# Side-chain swaps in a minibinder against a bacterial HEPN domain-containing protein

The target was a bacterial HEPN domain-containing protein.

Target sequence: MQKIAPSERSLQRAKVMWEQSNDDLRTARDLQTCNPELSCLHSVQAAINALSSLLEAQGFFQLPTYSAVELLDLFVKQNGNELESTRSACYILDSSLERDVFGNTQQKNIRFTPPYAKTCQEATRQIHEAVRRYLKTNRDLFFNP

Starting binder sequence: RSPETRAKLREKYAGTPEQREAVIARIIALDPDYDPDDVAAFYENLKGMDLLELNFIEFVHKQ

Computed backbone of the complex, before any changes:
């Protein structure tokens, strides 16, 4: 993990990640009943993209894009505990798609159903709203370069 | 947080079987319109969770 001063490219990448997070949330909602597994995957991706957008805006790169908890840990280390309330949501999302040290999904007995996809989507909504609020409070990160 | 600290917190908040079943029953009751087969599979997922996870799920399903 490396940090550099934010650049126009870094801020533009952060904006793209945020917009992708919005798209993933919309997709997760649309798929919740008809394809709960894919809905959960989009929920996880939305949370990862939202957290990554904050770190990209601050000049971090080579982020660990496979874990919401690790992204939250990095954010808290750099910025304090403003997003700590999202930790339970991050934990639930990481647990739904557990991976081993090589990035391979461990065998898991999770059954992806519409109510479980609702769990994942609501967890991601909490993360997304917390990031949205942080972005508005710290507008210089995205809108006043 | 280290893996050891996370495991210690889970042990503290694991809850009794009776506590976990009570929360699970409330979660399932929040959304009565799902297909019974989907509810049964969801229940099996919830049985594997500790009380901290179940309380979070109840909270977000009430939203």
């Amino acid at each position: 993990m490396q940090k550099i001063a934010p650049s126009e490219r870094s801020l533009q990448r952060a904006k793209v990640m945020w917009e992708q997070s919005n798209d993933d949330l919309r997709t997760a909602r649309d798929l919740q009943t008809c394809n709960p597994e894919l809905s959960c995957l989009h929920s996880v991706q939305a949370a990862i993209n939202a957290l990554s957008s904050l770190l990209e805006a601050q000049g971090f790169f080579q982020l660990p894009t496979y874990s919401a908890v690790e992204l939250l840990d990095l954010f808290v280390k750099q910025n304090g505990n403003e997003l700590e309330s999202t930790r339970s949501a991050c934990y639930i999302l990481d647990s739904s798609l557990e991976r081993d040290v090589f990035g391979n999904t461990q065998q898991k007995n999770i059954r992806f159903t519409p109510p479980y996809a609702k769990t994942c989507q609501e967890a991601t909504r909490q993360i997304h709203e917390a990031v949205r609020r942080y972005l508005k409070t710290n507008r210089d990160l995205f809108f006043n370069p | 947080r280290s893996p050891e600290t996370r495991a210690k917190l889970r042990e503290k908040y694991a809850g009794t079987p009776e506590q976990r079943e009570a929360v699970i029953a409330r979660i399932i009751a929040l959304d009565p319109d799902y297909d019974p087969d989907d509810v049964a599979a969801f229940y099996e997922n919830l049985k594997g969770m500790d009380l901290l996870e179940l309380n979070f799920i109840e909270f977000v399903h009430k939203q």

All structures and binding outcomes given here were estimated by computation, and none has been measured.

## The binder's helices and the target surfaces around Y91 and P114

The first variant carried D38L in the binder's helix 3, where the aspartate had rested against target P114. Computed binding went down relative to the starting design. The variant could not be placed reliably on the target, so no new contact explained the loss, although the site may prefer a polar side chain.

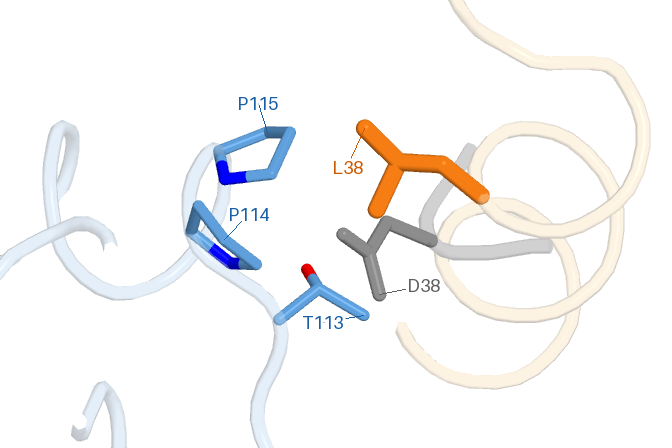
D38L near target T113, P114 and P115, with the old side chain in gray, the new one in orange and target residues in blue. Dashes in these pictures mark polar contacts in a single prediction; the text follows the consensus of the predictions, so the two can differ.

F56V shortened a helix 4 residue whose ring had lain across target S88, A89, I92 and A123. The swap was predicted to weaken binding greatly. No dependable complex emerged, and valine was probably too small to cover this largely nonpolar patch.

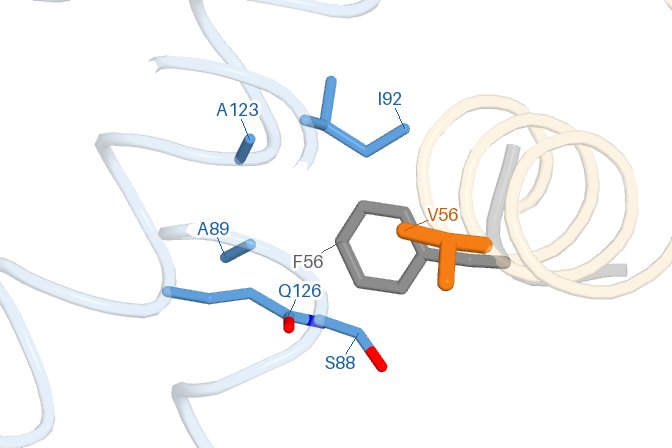
F56V laid onto the earlier pose, with target S88, A89, I92, A123 and Q126.

In helix 1, R10V replaced an arginine that had leaned on target Y91 and hydrogen-bonded to it. The calculation disfavored the swap and left the binder's position uncertain. Valine has neither the reach nor the polar tip of arginine, which may account for the loss.

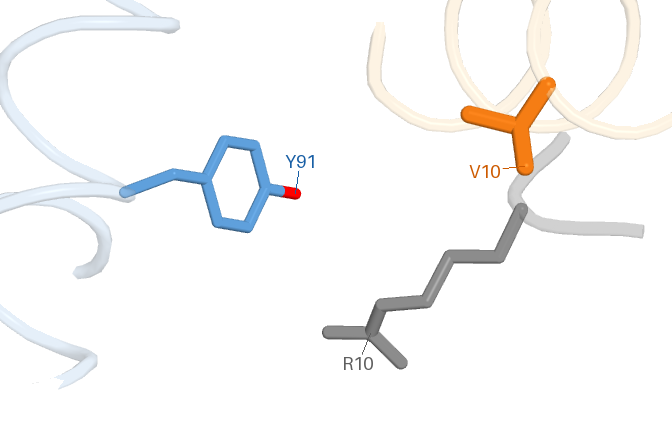
R10V beside target Y91.

N45D altered a helix 3 asparagine that had contacted target I110 and R111 and formed a hydrogen bond with the R111 backbone. Computed binding fell sharply, and the docking became unreliable. Aspartate keeps the shape of asparagine but adds a charge and cannot donate a hydrogen bond, so it plausibly suited this target loop less well.

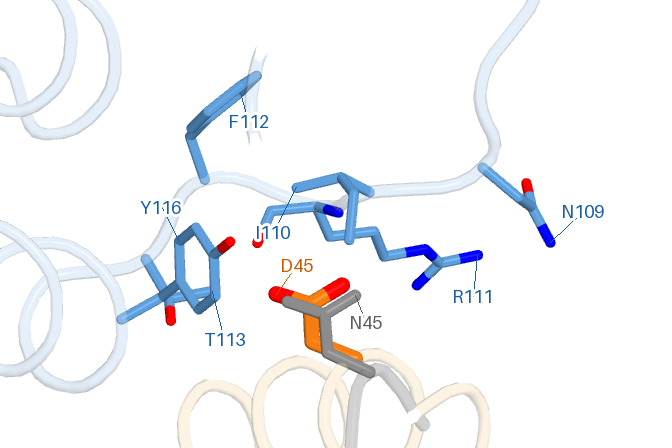
N45D laid onto the earlier pose, with target N109 through T113 and Y116.

Q19A/D31L/N45A changed three regions together. Binder Q19, in helix 2, had made no lasting target contact, loop residue D31 had formed a salt bridge with target K118, and N45 had held the target's R111 backbone. The combination was predicted to weaken binding. Without a trustworthy model of the complex or separate swaps to compare, the loss could not be assigned to any one change.

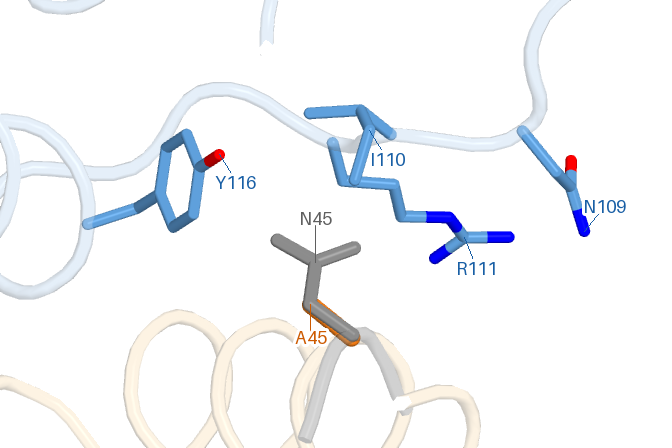
N45A laid onto the earlier pose, with target N109, I110, R111 and Y116.

F42I removed a helix 3 ring that had sat against target P115 and Y116. The calculation strongly disfavored it. The binding mode was unresolved, but proline and tyrosine both pair well with a flat aromatic face, which the branched isoleucine presumably could not replace.

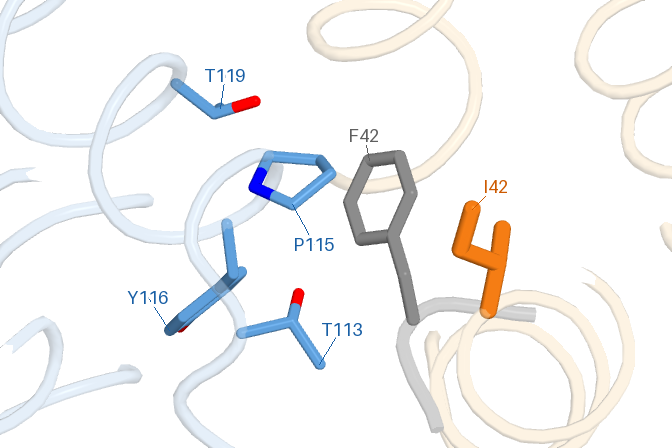
F42I with target T113, P115, Y116 and T119.

In helix 4, E53F replaced a glutamate lying along target Y91 and I92. Computed binding went down, and no clear arrangement was obtained. Although those neighbors offered nonpolar surface, a rigid ring may have fitted less well than a flexible chain with a polar end.

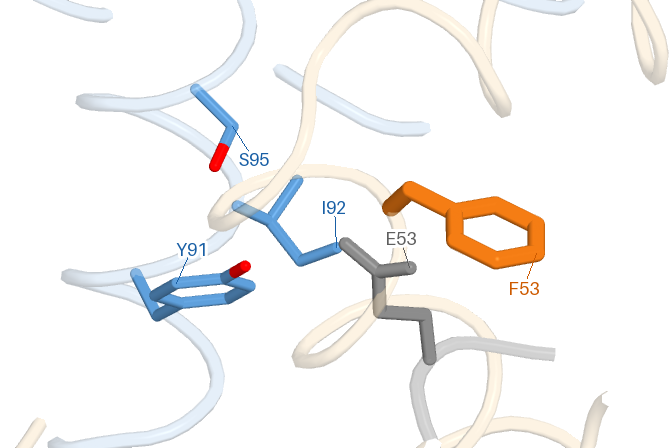
E53F laid onto the earlier pose, with target Y91, I92 and S95.

E53P put proline at the same site beside target Y91 and I92. A large weakening was predicted, again without a reliable complex, and the starting design remained the best design so far. Proline lacks a backbone amide hydrogen and probably disturbed helix 4, which also carried the binder's F56.

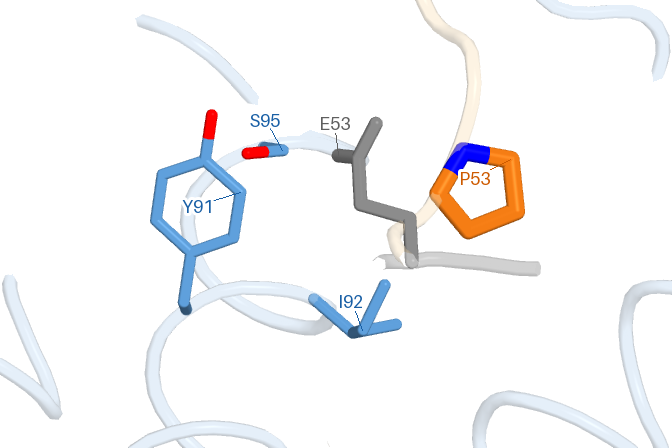
E53P laid onto the earlier pose, with target Y91, I92 and S95.

## The binder's N-terminus and its helical contacts

R1M changed the binder's first residue, which had only grazed target D73 and E84. Computed binding went up, and this variant became the best design so far. M1 settled against target V69 and Y91 and made backbone hydrogen bonds with target S67 and E70. Elsewhere, binder R6 gained a hydrogen bond to target S95 and a salt bridge with target E98, while binder D50 gained a hydrogen bond to target Y91. The flexible, nonpolar methionine likely helped seat the terminus and the adjoining helix.

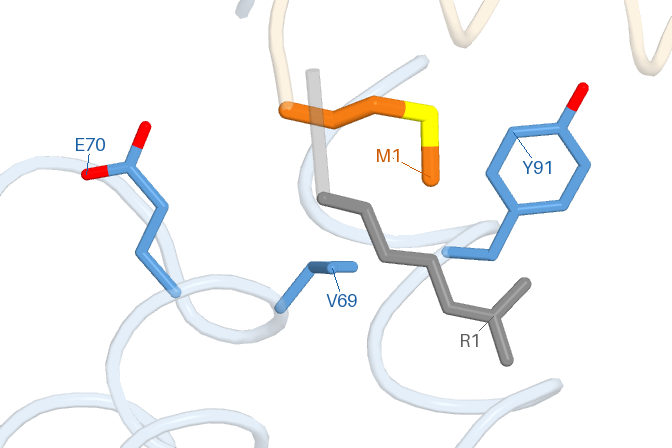
R1M with target V69, E70 and Y91, the old binder laid onto the new pose.

D38L was then made on the R1M design, where the aspartate still met target P114. Computed binding dropped steeply. L38 touched target T113 instead, and binder N45 shifted its close contact from target R111 to Y116. Binder Y34 also lost target P114, and binder R6 lost target Y91. Leucine was thus disfavored in both backgrounds, perhaps because it unsettled the fit around the target's P114.

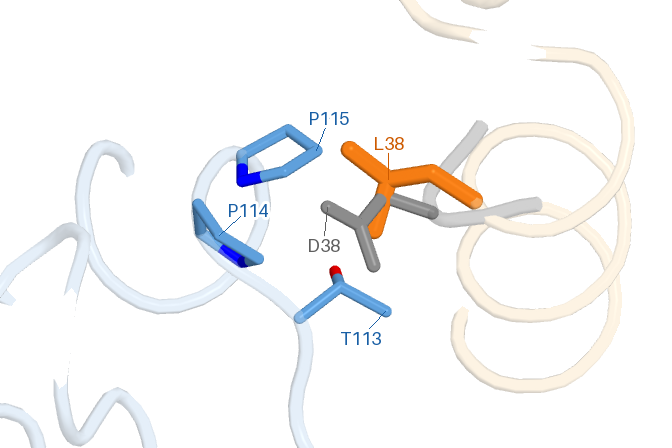
D38L with target T113, P114 and P115.

R6Q replaced the helix 1 arginine that had touched target Y91, hydrogen-bonded to target S95 and paired with target E98. The swap was predicted to weaken binding relative to the R1M design. Q6 made no persistent contact, binder M1 came away from target V69 and Y91, and binder D50 lost its bond to target Y91. These losses offered a possible, though unproven, explanation.

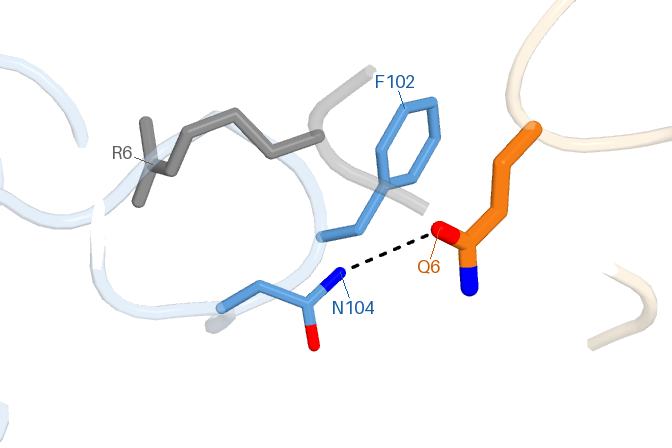
R6Q with target F102 and N104, the old binder laid onto the new pose.

The next variant was R10S/E44W/E53N. In the best design so far, binder R10 and E53 each hydrogen-bonded to target S95, and E53 also lay against target Y91 and I92. Binder E44, in helix 3, only brushed target R111. The calculation heavily disfavored the set and gave no credible placement. Shortening both of these partners of target S95 may have mattered, but that effect could not be separated from the added tryptophan.

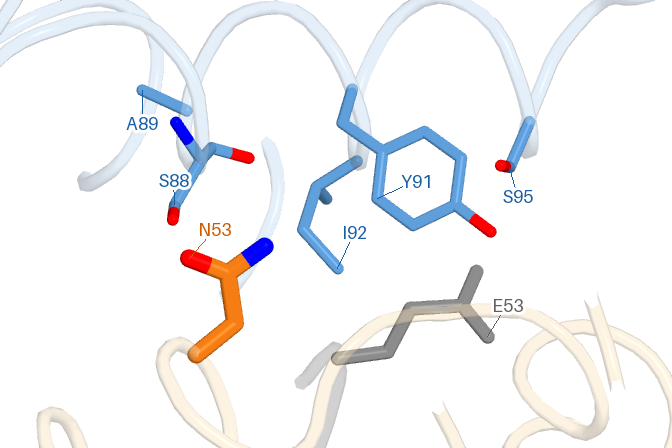
E53N laid onto the earlier pose, with target S88, A89, Y91, I92 and S95.

T5R/N45D/H61F spanned helices 1, 3 and 4. Binder T5 had no regular partner, N45 engaged target I110 and R111, and H61 contacted target P115, K118 and T119, hydrogen-bonding to the last. Computed binding went far down, and the complex was poorly defined. N45D alone had been very costly in the starting design and may have sufficed here, so the effects of the other swaps remained unclear.

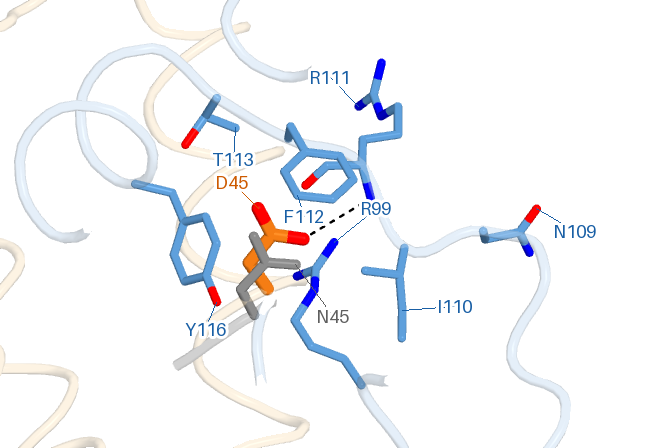
N45D with target R99, N109 through T113, and Y116.

R6D reversed the charge of the arginine that reached target Y91, S95 and E98. Computed binding was essentially unchanged, and the swap was not kept. Like Q6, D6 had no stable partner, and the same binder M1 and D50 contacts disappeared. However, binder D31 gained close contact with target K118, binder V60 met target Q126, and binder Y34 hydrogen-bonded to target Q32. These gains may have compensated. Arginine was evidently dispensable here, and local contacts did not explain why aspartate fared better than glutamine.

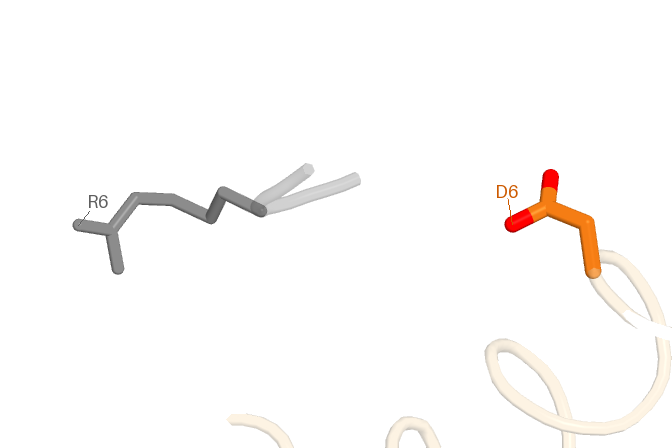
R6D with the old binder laid onto the new pose and no target residue near enough to be drawn.

## The binder loop beside target P115 and K118

D31L was made on the R1M design with no accompanying swap, removing the loop's salt bridge with target K118. It was predicted to strengthen binding greatly, making R1M/D31L the best design so far. L31 itself only skimmed target P115. Binder D37 gained a backbone hydrogen bond with target R111, and binder D38 gained a salt bridge with that arginine and contact with target T113. Binder R6, N45 and H61 lost close contact with target Y91, R111 and T119, respectively.

The benefit may have come from a resettling of helix 3 more than from the leucine's own light contact. The result also suggested that Q19A or N45A had caused the loss in Q19A/D31L/N45A, although the backgrounds differed.

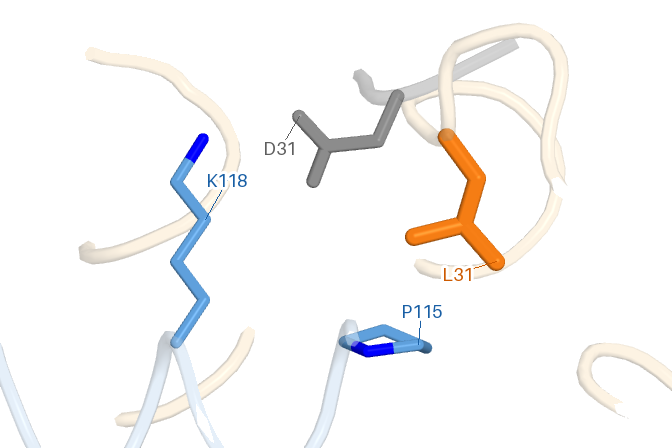
D31L with target P115 and K118.

## Binder helices 1 and 4 around target Y91

R10V/D50I/F56T was built on R1M/D31L. There, binder R10 formed a salt bridge with target E98, loop residue D50 touched and hydrogen-bonded to target Y91, and F56 sat among target S88, A89, I92, T119, A123 and Q126. The variant was strongly disfavored by the calculation and could not be positioned with confidence. This agreed with the earlier losses from R10V and F56V, while the contribution of D50I remained unknown.

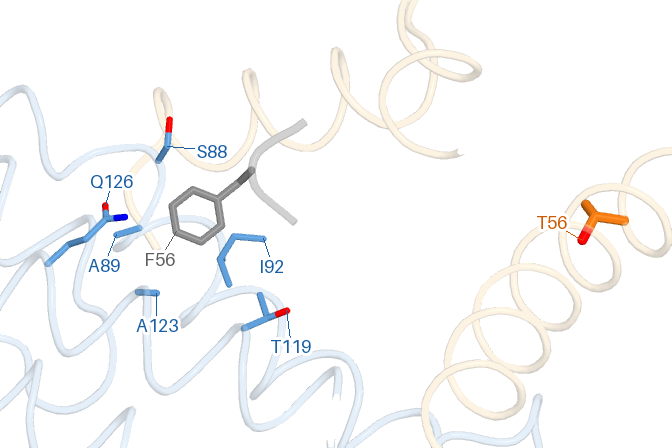
F56T laid onto the earlier pose, with target S88, A89, I92, T119, A123 and Q126.

T5R/L9I/F59S combined two swaps in helix 1 with one in helix 4. Binder T5 had lacked a consistent contact, L9 had rested on target Y91, and F59 had scarcely reached target Q126. Computed binding rose, and all three swaps were carried into the best design so far. R5 formed a salt bridge with target D73, despite lying near the like charge of target R87. I9 kept the contact with target Y91, S59 had no lasting partner, and binder M1 lost its backbone bond with target E70. The new charge pair was a plausible source of the gain, but no variant isolated it.

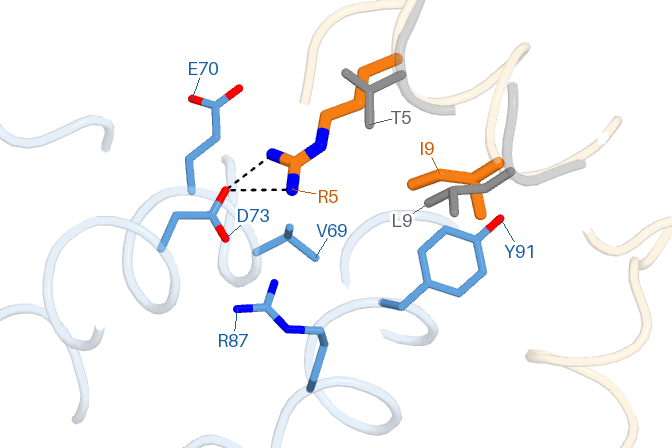
T5R and L9I with target V69, E70, D73, R87 and Y91.

On that design, E53G removed the side chain that had lain against target Y91 and I92 and hydrogen-bonded to target S95. The swap was predicted to weaken binding severely. G53 held no contact, and the binder shifted on the target. Binder R10 lost its salt bridge with target E98, and binder M49 parted from target Y116. Glycine probably both left a gap and loosened the helix, consistent with the other single swaps here in favoring glutamate.

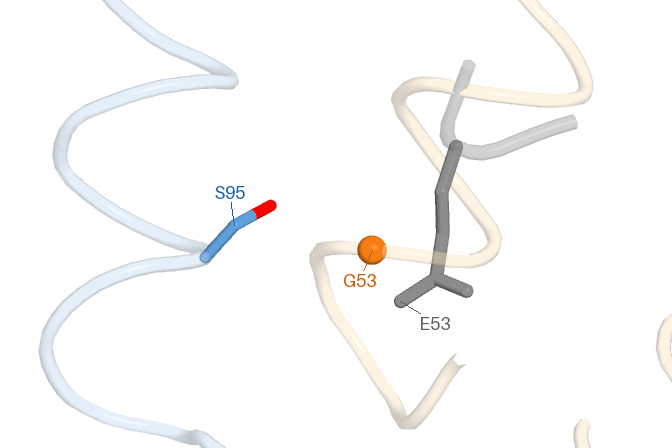
E53G with target S95, the old binder laid onto the new pose.

## The interface as a whole

The best design overall was R1M/T5R/L9I/D31L/F59S. Its computed binding was far stronger than that of the starting design, and its interface was predicted with confidence.

Final binder sequence: MSPERRAKIREKYAGTPEQREAVIARIIALLPDYDPDDVAAFYENLKGMDLLELNFIESVHKQ

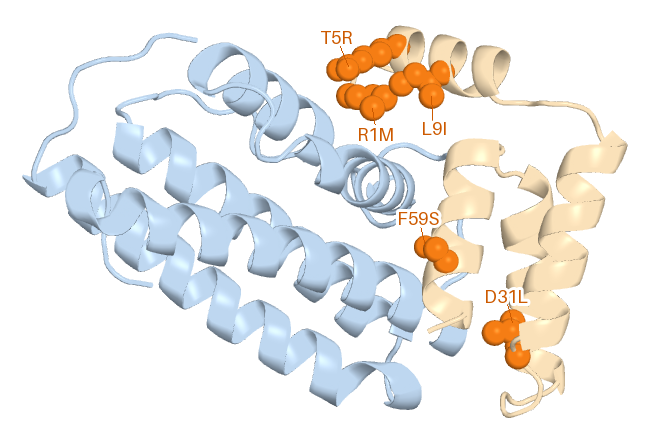
The whole final complex, with the target in pale blue, the binder in pale orange and side chains that differ from the start as orange spheres.

At the center of the interface, the predictions favored aromatic rings at binder F56, on the target patch around A89, I92 and A123, and at binder F42, against target P115 and Y116. They also favored particular polar side chains: a neutral amide at binder N45 for the target's R111 backbone, a glutamate at binder E53 running past target Y91 and I92 to S95, an aspartate at binder D38 near target P114, and a long, basic residue at binder R10, which in the final model paired with target E98.

In the binder's loops, the calculation preferred nonpolar residues to the original charges, with methionine at position 1 against target V69 and Y91 and leucine at position 31 beside target P115, even at the cost of a salt bridge. Arginine at binder position 5, facing target D73, was favored only as part of a group, and position 6 showed no simple charge preference. The predictions argued against trading either aromatic ring for a smaller branched side chain, placing an acid at binder position 45, putting valine at 10 or leucine at 38, and replacing binder E53 with phenylalanine or, above all, with helix-disrupting proline or glycine.